# Tuning a nanobody against an immunoglobulin-like domain

The target is an immunoglobulin-like domain-containing protein from Faecalicoccus pleomorphus: MEVINASPIMNAEDKTLTVGDTFDTMEGVSATDKEDGDLTDTIQITENTGDISKVGKYTVVYEVKDSDGIRVVQMIFVIVEEKQTDADDVAKPEDDL

The starting nanobody, numbered sequentially, is the first template: EVQLVESGGGLVQPGGSLRLSCAASGFDFDDYPMAWFRQAPGKEREGVSGIIPPVGRTYYADSVKGRFTISSDNAKNTVYLQMNSLRPEDTAVYYCARPNSRVVALLRPEYFDYWGKGTLVTVSS

In silico complex, binder last:
């Protein structure tokens, strides 16, 4: 029977943040392999376009290699939104002129 | 429906160049990695190059590194493969492919479920 090395299984999810939040790039991120076990400590972040100071949609790319040299990548999206009170720009009347 | 249409194949002399195109439709091009594969007669399909379009990160098989360049035009939903310094061993049907998921080994065909029909590249005198 040919043993097909199971490629690393990566887990990472898209995230939604508010401007001013901290971004922990490793929160909720893991990798495992049947032969190598837990590979989470070896995950590299090879691209990160995130700018959490600005509203936008950003991409993060994670990479991991198993002991056979199989490279798996995962891309996720990070959506940064305004604070809800910042979206309500209702100017108060200037009555004291 | 996802569709991938390759073009630009043909006959070229050794040392020549070709540019392949892959027009994609039926999905948001910025949401998935894309790759080129090739299959020579009597051989298994092999990974050539991959790209992650929203960030522009690229990947190459060692056999083509320095000679082939993958790129994308995200506004046109199109991936390109510029092939320079072509050799007879580059003769193959070239396929554009998209994975089913954003978790992928870009040079391994088992991660890819969507394939074009391919375009033939022949490198011969």
């Amino acid at each position: 029977m040919e043993v097909i090395n199971a490629s690393p299984i990566m887990n990472a999810e898209d995230k939604t943040l508010t401007v001013g939040d901290t971004f922990d790039t490793m929160e909720g991120v893991s990798a495992t392999d049947k032969e190598d076990g837990d590979l989470t400590d070896t995950i590299q972040i090879t691209e990160n376009t995130g700018d959490i100071s600005k509203v936008g949609k950003y991409t993060v790319v994670y990479e991991v290699k198993d002991s056979d040299g199989i490279r798996v990548v995962q891309m996720i999206f990070v959506i940064v939104e305004e604070k809800q009170t910042d979206a309500d720009d209702v100017a108060k009347p200037e009555d004291d002129l | 429906e996802v569709q991938l249409v390759e073009s630009g194949g043909g006959l070229v002399q050794p040392g020549g160049s070709l540019r392949l195109s892959c027009a994609a439709s039926g999905f948001d091009f910025d949401d998935y990695p894309m790759a080129w594969f090739r299959q020579a007669p009597g051989k298994e399909r092999e990974g050539v190059s991959g790209i992650i379009p929203p960030v522009g990160r690229t990947y190459y098989a060692d056999s083509v590194k320095g000679r082939f360049t993958i790129s994308s035009d995200n506004a046109k939903n199109t991936v390109y493969l510029q092939m320079n310094s072509l050799r007879p061993e580059d003769t193959a049907v070239y396929y554009c492919a998209r994975p089913n998921s954003r978790v992928v080994a870009l040079l391994r065909p088992e991660y890819f479920d969507y394939w074009g029909k391919g375009t033939l590249v022949t490198v011969s005198s």

All structures and binding changes here are computed predictions, not measurements.

## CDR2 and its neighbouring loops

True or false: the P54L, R57G variant is predicted to bind less tightly than the template.

Result: True. In CDR2, Leu54 trades target Thr59 for Phe77, and Gly57 gives up a salt bridge to target Glu63. Binder Tyr59 also loses its hydrogen bond to Glu63, so the damage may extend beyond the swapped positions.

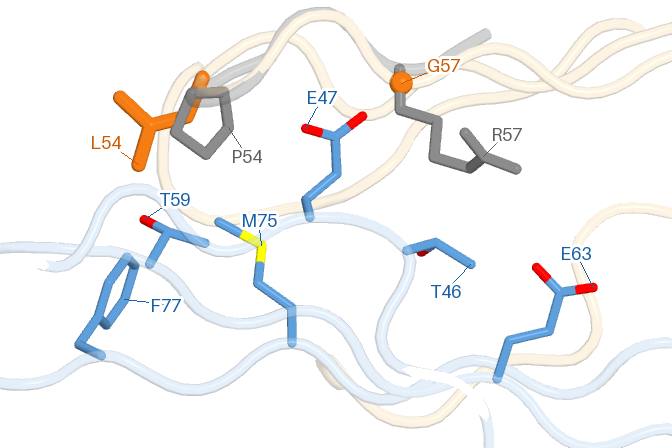
P54L and R57G, old side chains gray and new ones orange, with target Glu47, Thr59, Glu63 and Phe77 in blue. The close-ups each come from a single predicted structure, whose polar contacts are dashed; some don't hold up in repeat predictions, and the text doesn't count them.

Does R57A with R102S compromise predicted binding?

Result: No, it is about the same, and the template stays. Binder Ala57 makes no lasting contact, suggesting that the salt bridge is dispensable. In CDR3, Ser102 loses the packing against target Met75 and Phe77 but keeps the backbone hydrogen bond to Met75, which needs no long side chain.

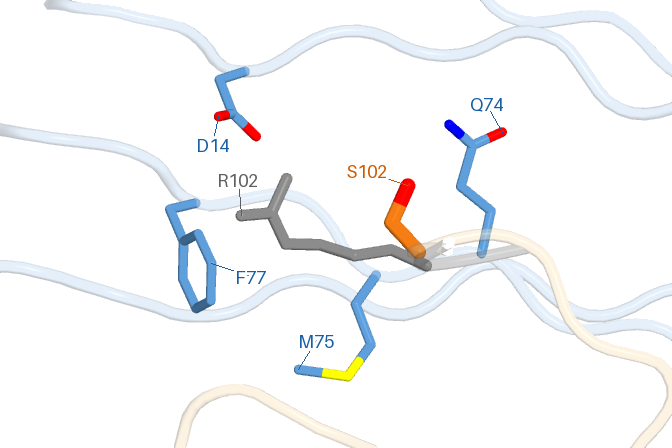
R102S with target Asp14, Met75 and Phe77.

In the model, does P33R with Y59F tighten or loosen the complex?

Result: It loosens it greatly, leaving no reliable placement. In the template, CDR1's Pro33 rests on target Met75 and CDR2's Tyr59 hydrogen-bonds to target Glu63. A charge beside methionine, the missing hydroxyl, or both could be responsible.

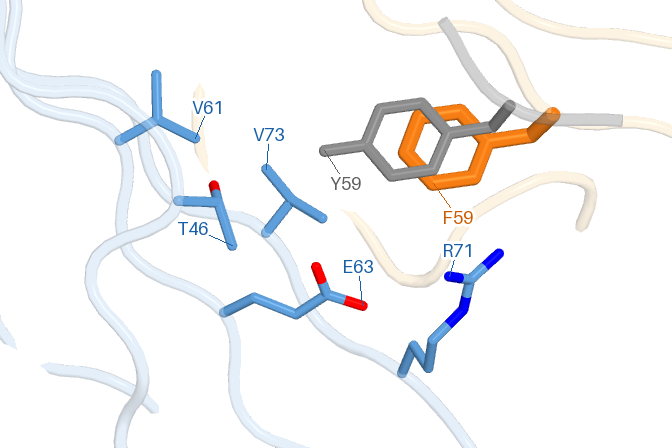
Y59F with target Glu63, Arg71 and Val73.

Is P54V with V103D expected to increase affinity?

Result: No; little change is expected, and neither swap is kept. Binder Val54 holds target Thr59 but releases Met75. CDR3's Asp103 lies against target Gln74 as valine does, so that position apparently need not be hydrophobic.

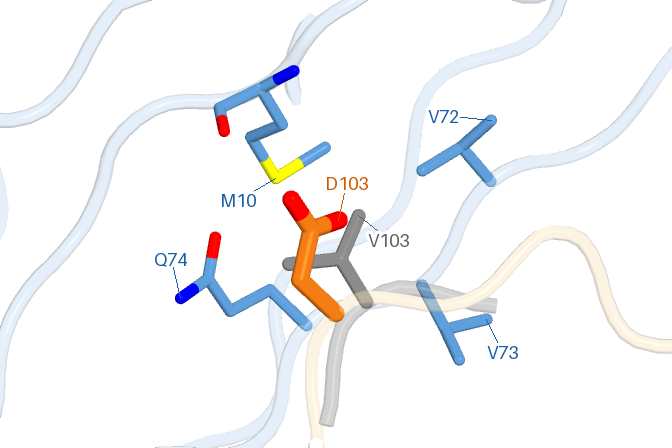
V103D with target Val72, Val73 and Gln74.

Up, down or flat: where does P54V with L106R send predicted binding?

Result: Down. Binder Val54 again keeps only target Thr59. CDR3's Leu106 packs against target Val73, whereas Arg106 merely grazes Ser7, Arg71 and Val72, and binder Tyr111 loses its hydrogen bond to target Ser7. Since the previous variant tolerates P54V, the likelier cause is replacing a hydrophobic contact with a charge.

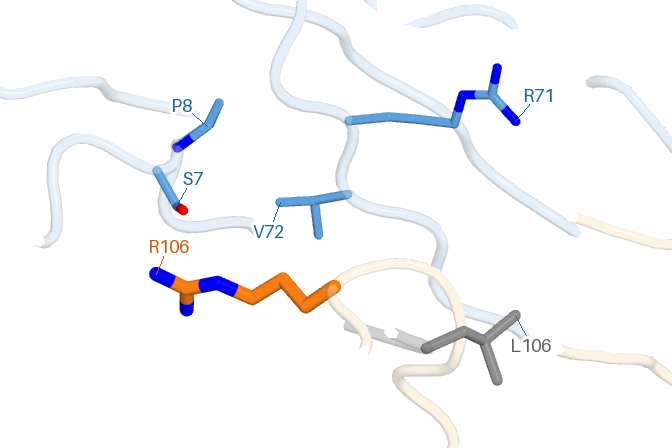
L106R with target Ser7, Arg71 and Val72, the old binder superimposed on the new pose.

## The target's sheet around Val73 and Met75

True or false: the D31I, I52T variant binds less tightly in the model.

Result: True, by a wide margin, and its pose is unresolved. CDR1's Asp31 normally pairs with target Lys57, while CDR2's Ile52 covers target Val61 and Met75. The swaps remove a charge and put a smaller, polar residue at a hydrophobic patch; either could explain the loss.

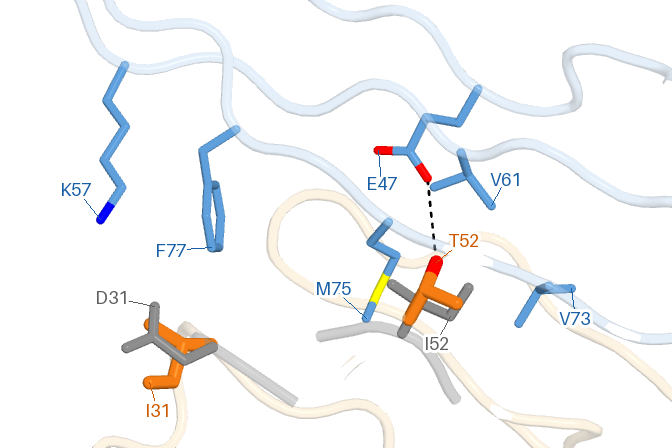
I52T and D31I with target Lys57, Val61, Met75 and Phe77.

Is modelled binding compromised by Y59K with L106Q?

Result: Yes, severely, and no trustworthy pose emerges. Binder Tyr59 and Leu106 both lean on target Val73 in the template. Flexible, polar replacements probably cover that valine poorly, though their separate effects are unknown.

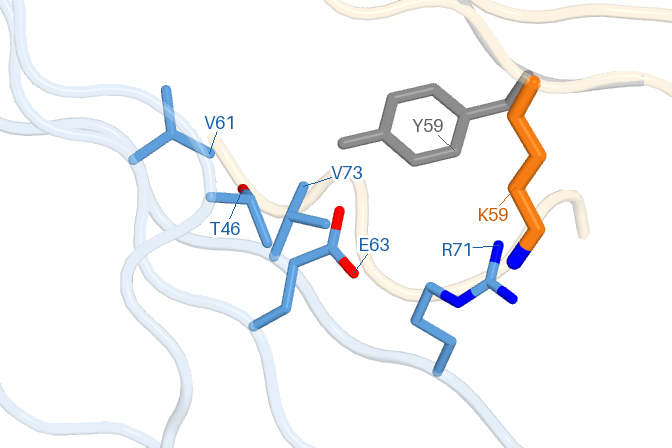
Y59K laid onto the template's pose, with target Glu63, Arg71 and Val73.

Does P33L with V103T tighten or loosen the computed complex?

Result: Neither, so the template stands. Binder Thr103 adds a hydrogen bond to target Gln74, and binder Leu106 gains a backbone bond and packing with target Arg71. However, Leu33 only brushes target Met75, and binder Ile52 and Pro54 lose their packing there. The gains and losses may cancel.

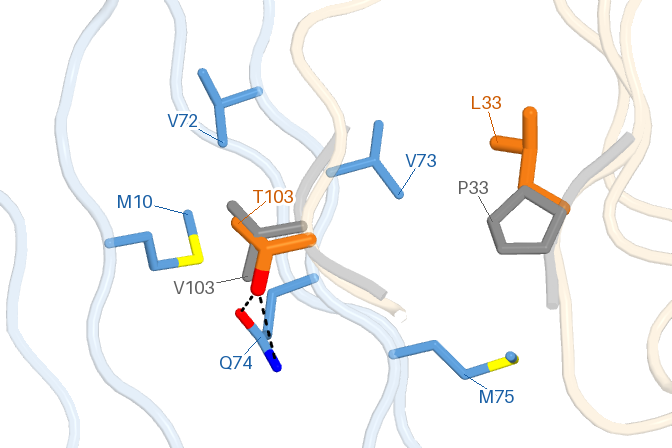
V103T and P33L with target Val73, Gln74 and Met75.

Should we expect higher affinity from P53V with V103I?

Result: No; the prediction hardly moves, and both swaps are dropped. Position 53 in CDR2 has no stable target contact before or after, and binder Ile103 simply preserves the packing against target Gln74.

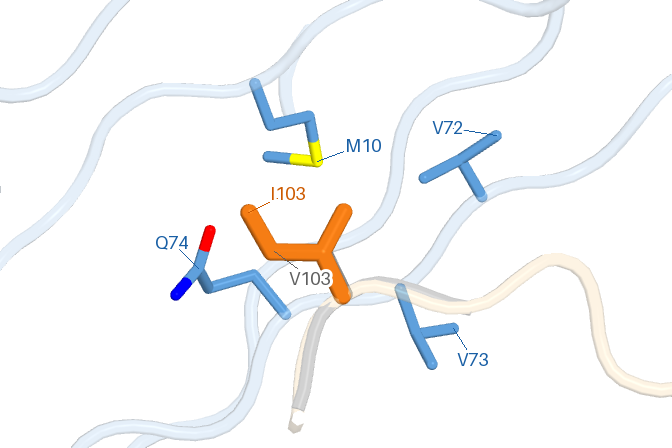
V103I with target Met10, Val72 and Gln74.

Up, down or flat: how does D30L with P33F affect predicted binding?

Result: Up, and this variant becomes the template. In CDR1, Phe33 spans target Val73, Gln74 and Met75, where proline reaches only Met75. Binder Leu106 gains a backbone bond and packing with target Arg71, while binder Pro54 loses its packing on Met75. Leu30, like the aspartate it replaces, only skims target Met75 and Phe77. The broad ring is a plausible source of the gain, but neither swap is tested alone.

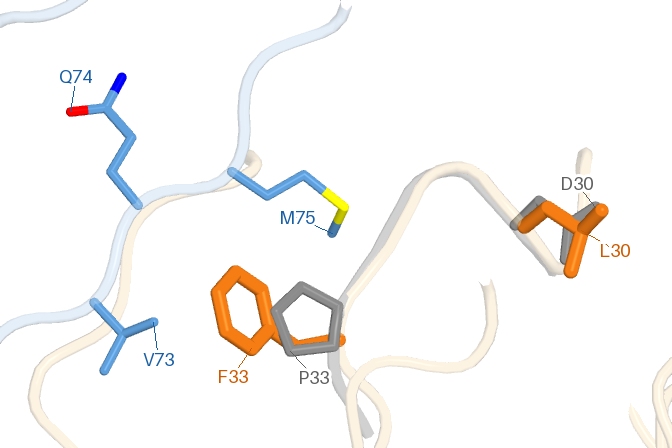
P33F and D30L with target Val73, Gln74 and Met75.

## Charged residues and the interface edges

True or false: D31L with R57E weakens predicted binding relative to the new template.

Result: True. Binder Leu31 keeps target Phe77 but cannot form the salt bridge to Lys57. Binder Glu57 hydrogen-bonds to target Thr46, yet brings negative charge near Glu47 and Glu63, both previously paired with arginine. Repulsion probably contributes, and binder Tyr59 again loses its bond to Glu63.

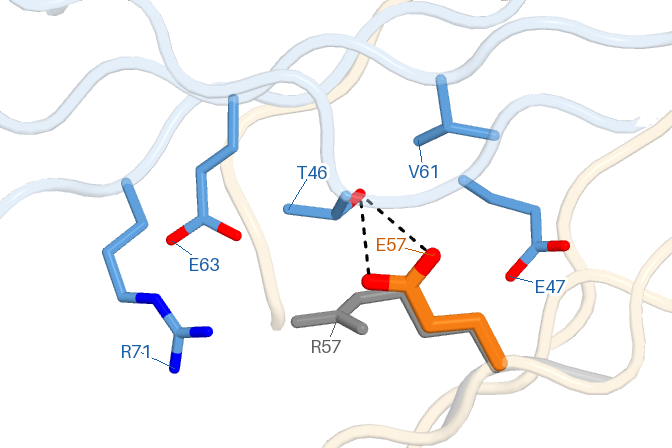
R57E with target Thr46, Glu47 and Glu63.

Does P54V with N100R compromise binding in the model?

Result: No, it strengthens it, and both swaps join the template. Binder Val54 packs against target Thr59, which proline now scarcely reaches. Binder Arg108 gains contact with target Ile70, while binder Phe33 lets go of target Gln74. Neither asparagine nor arginine at CDR3 position 100 steadily touches the target, and earlier P54V variants bring no gain, so the contacts explain this only partly.

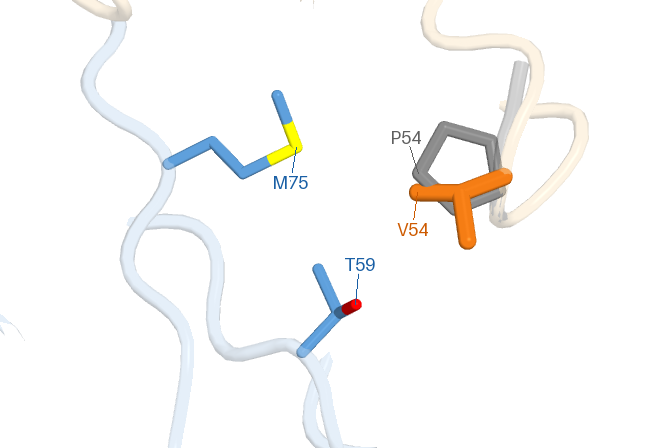
P54V with target Thr59 and Met75.

Is the modelled complex tighter or looser with Y32F and R108F?

Result: Neither, and the template is unchanged. Either ring at CDR1 position 32 only grazes target Met75. CDR3's Phe108 meets target Ile70 as arginine does, suggesting that this contact needs no charge.

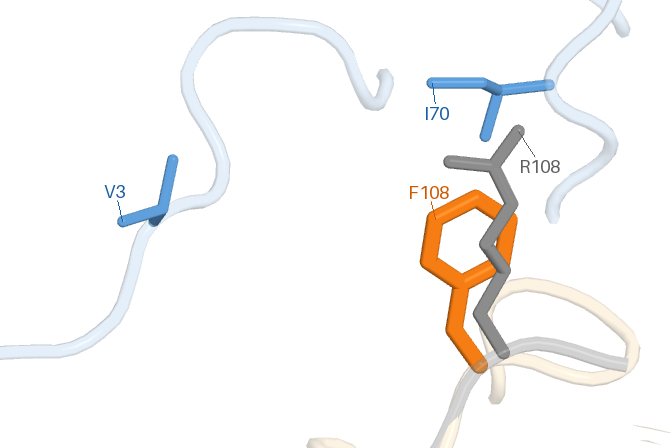
R108F with target Val3 and Ile70.

## The CDR3 backbone pairing and its surroundings

Is I52Y with V103I expected to raise affinity?

Result: No; a large decrease is expected. Binder Tyr52 adds target Val73 to its contacts, and binder Ile103 keeps target Gln74. But binder Val54 shifts from target Thr59 to Met75, Arg102 loses its backbone bond to target Met75, and Arg108 leaves target Ile70. Because V103I is tolerated earlier, the bulky tyrosine probably displaces the surrounding loops.

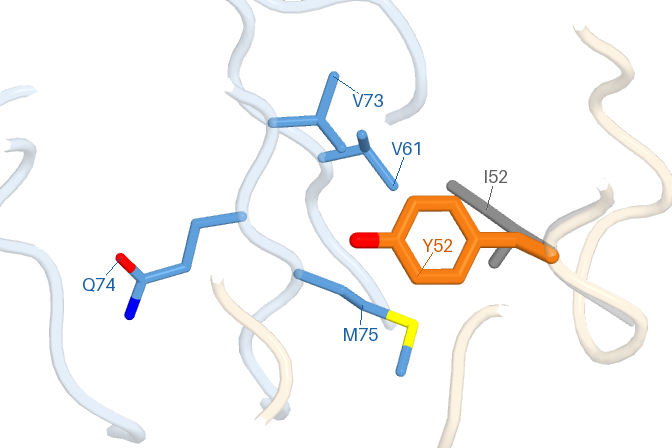
I52Y with target Val61, Val73 and Met75.

Up, down or flat: what does L30I with V103P do to computed binding?

Result: Down. Binder Ile30 still just brushes target Phe77, and Pro103 still packs against target Gln74, but neighbouring binder Arg102 loses its backbone bond to target Met75. Position 103 accepts aspartate, threonine and isoleucine, so proline's constrained backbone is the likely problem.

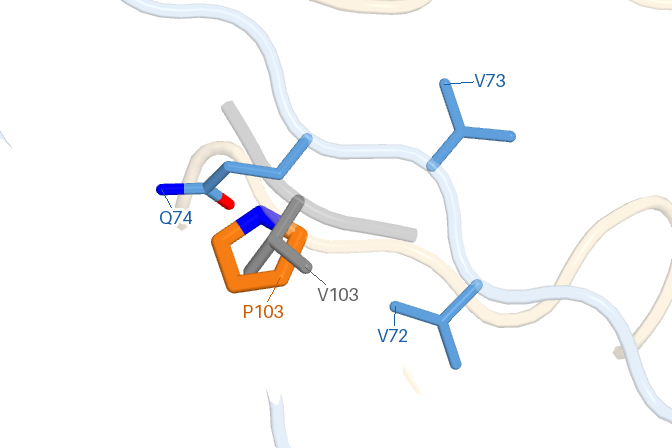
V103P with target Val72, Val73 and Gln74.

True or false: the R57I, A105V variant is predicted to bind less tightly than the template.

Result: False; it is roughly equal, and is not adopted. Binder Ile57 touches target Glu47 without arginine's salt bridges, while CDR3's Val105 settles against target Ser7, which alanine only skims. Binder Val54, Tyr59 and Arg108 lose packing on target Thr59, Glu63 and Ile70, respectively. Tyr59's hydrogen bond survives, which may help explain the tolerance.

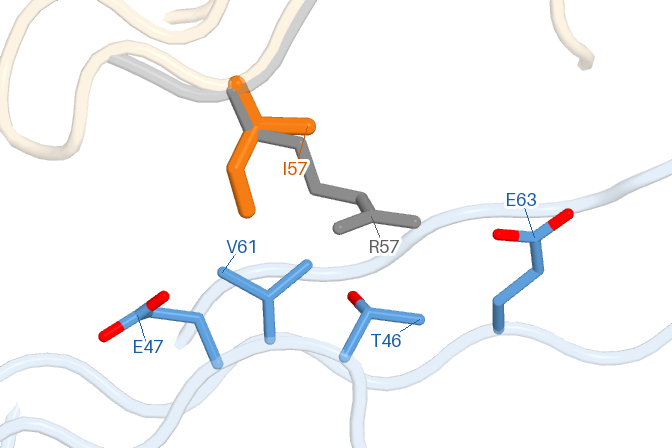
R57I with target Thr46, Glu47 and Glu63.

## What this target wants

The best design carries D30L, P33F, P54V and N100R, and is predicted to bind far better than the start: EVQLVESGGGLVQPGGSLRLSCAASGFDFLDYFMAWFRQAPGKEREGVSGIIPVVGRTYYADSVKGRFTISSDNAKNTVYLQMNSLRPEDTAVYYCARPRSRVVALLRPEYFDYWGKGTLVTVSS

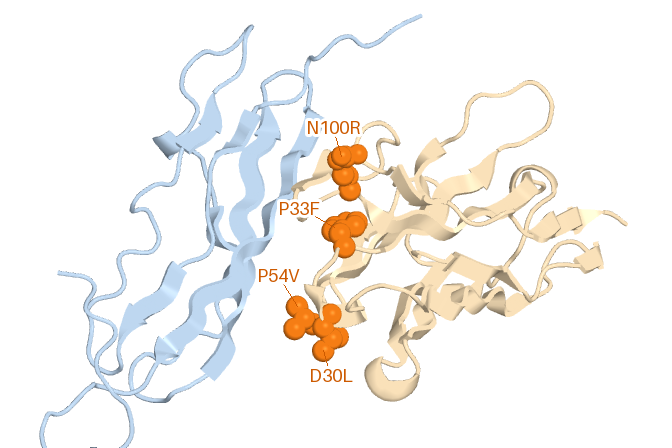
The final complex, target pale blue and binder pale orange, with changed side chains as orange spheres.

The predictions favor a CDR3 that pairs with the target's strand, using backbone hydrogen bonds from binder Arg102, Val104 and Leu106 to target Met75, Val73 and Arg71. Beside it, they favor hydrophobic cover of the right size: Ile52 on target Val61 and Met75, and Leu106 and Tyr59 on target Val73. Binder Tyr59's hydrogen bond to target Glu63 and Asp31's salt bridge to target Lys57 appear worth preserving. The binder's Leu30 with Phe33, and Val54 with Arg100, are favored as pairs.

Binder positions 57, 102, 103 and 108 accept varied side chains, within limits. Although every swap is judged alongside another, the predictions argue against glycine or glutamate at 57, proline at 103, threonine or tyrosine at 52, arginine at 33, polar or charged residues at 106, and replacing Asp31 or Tyr59.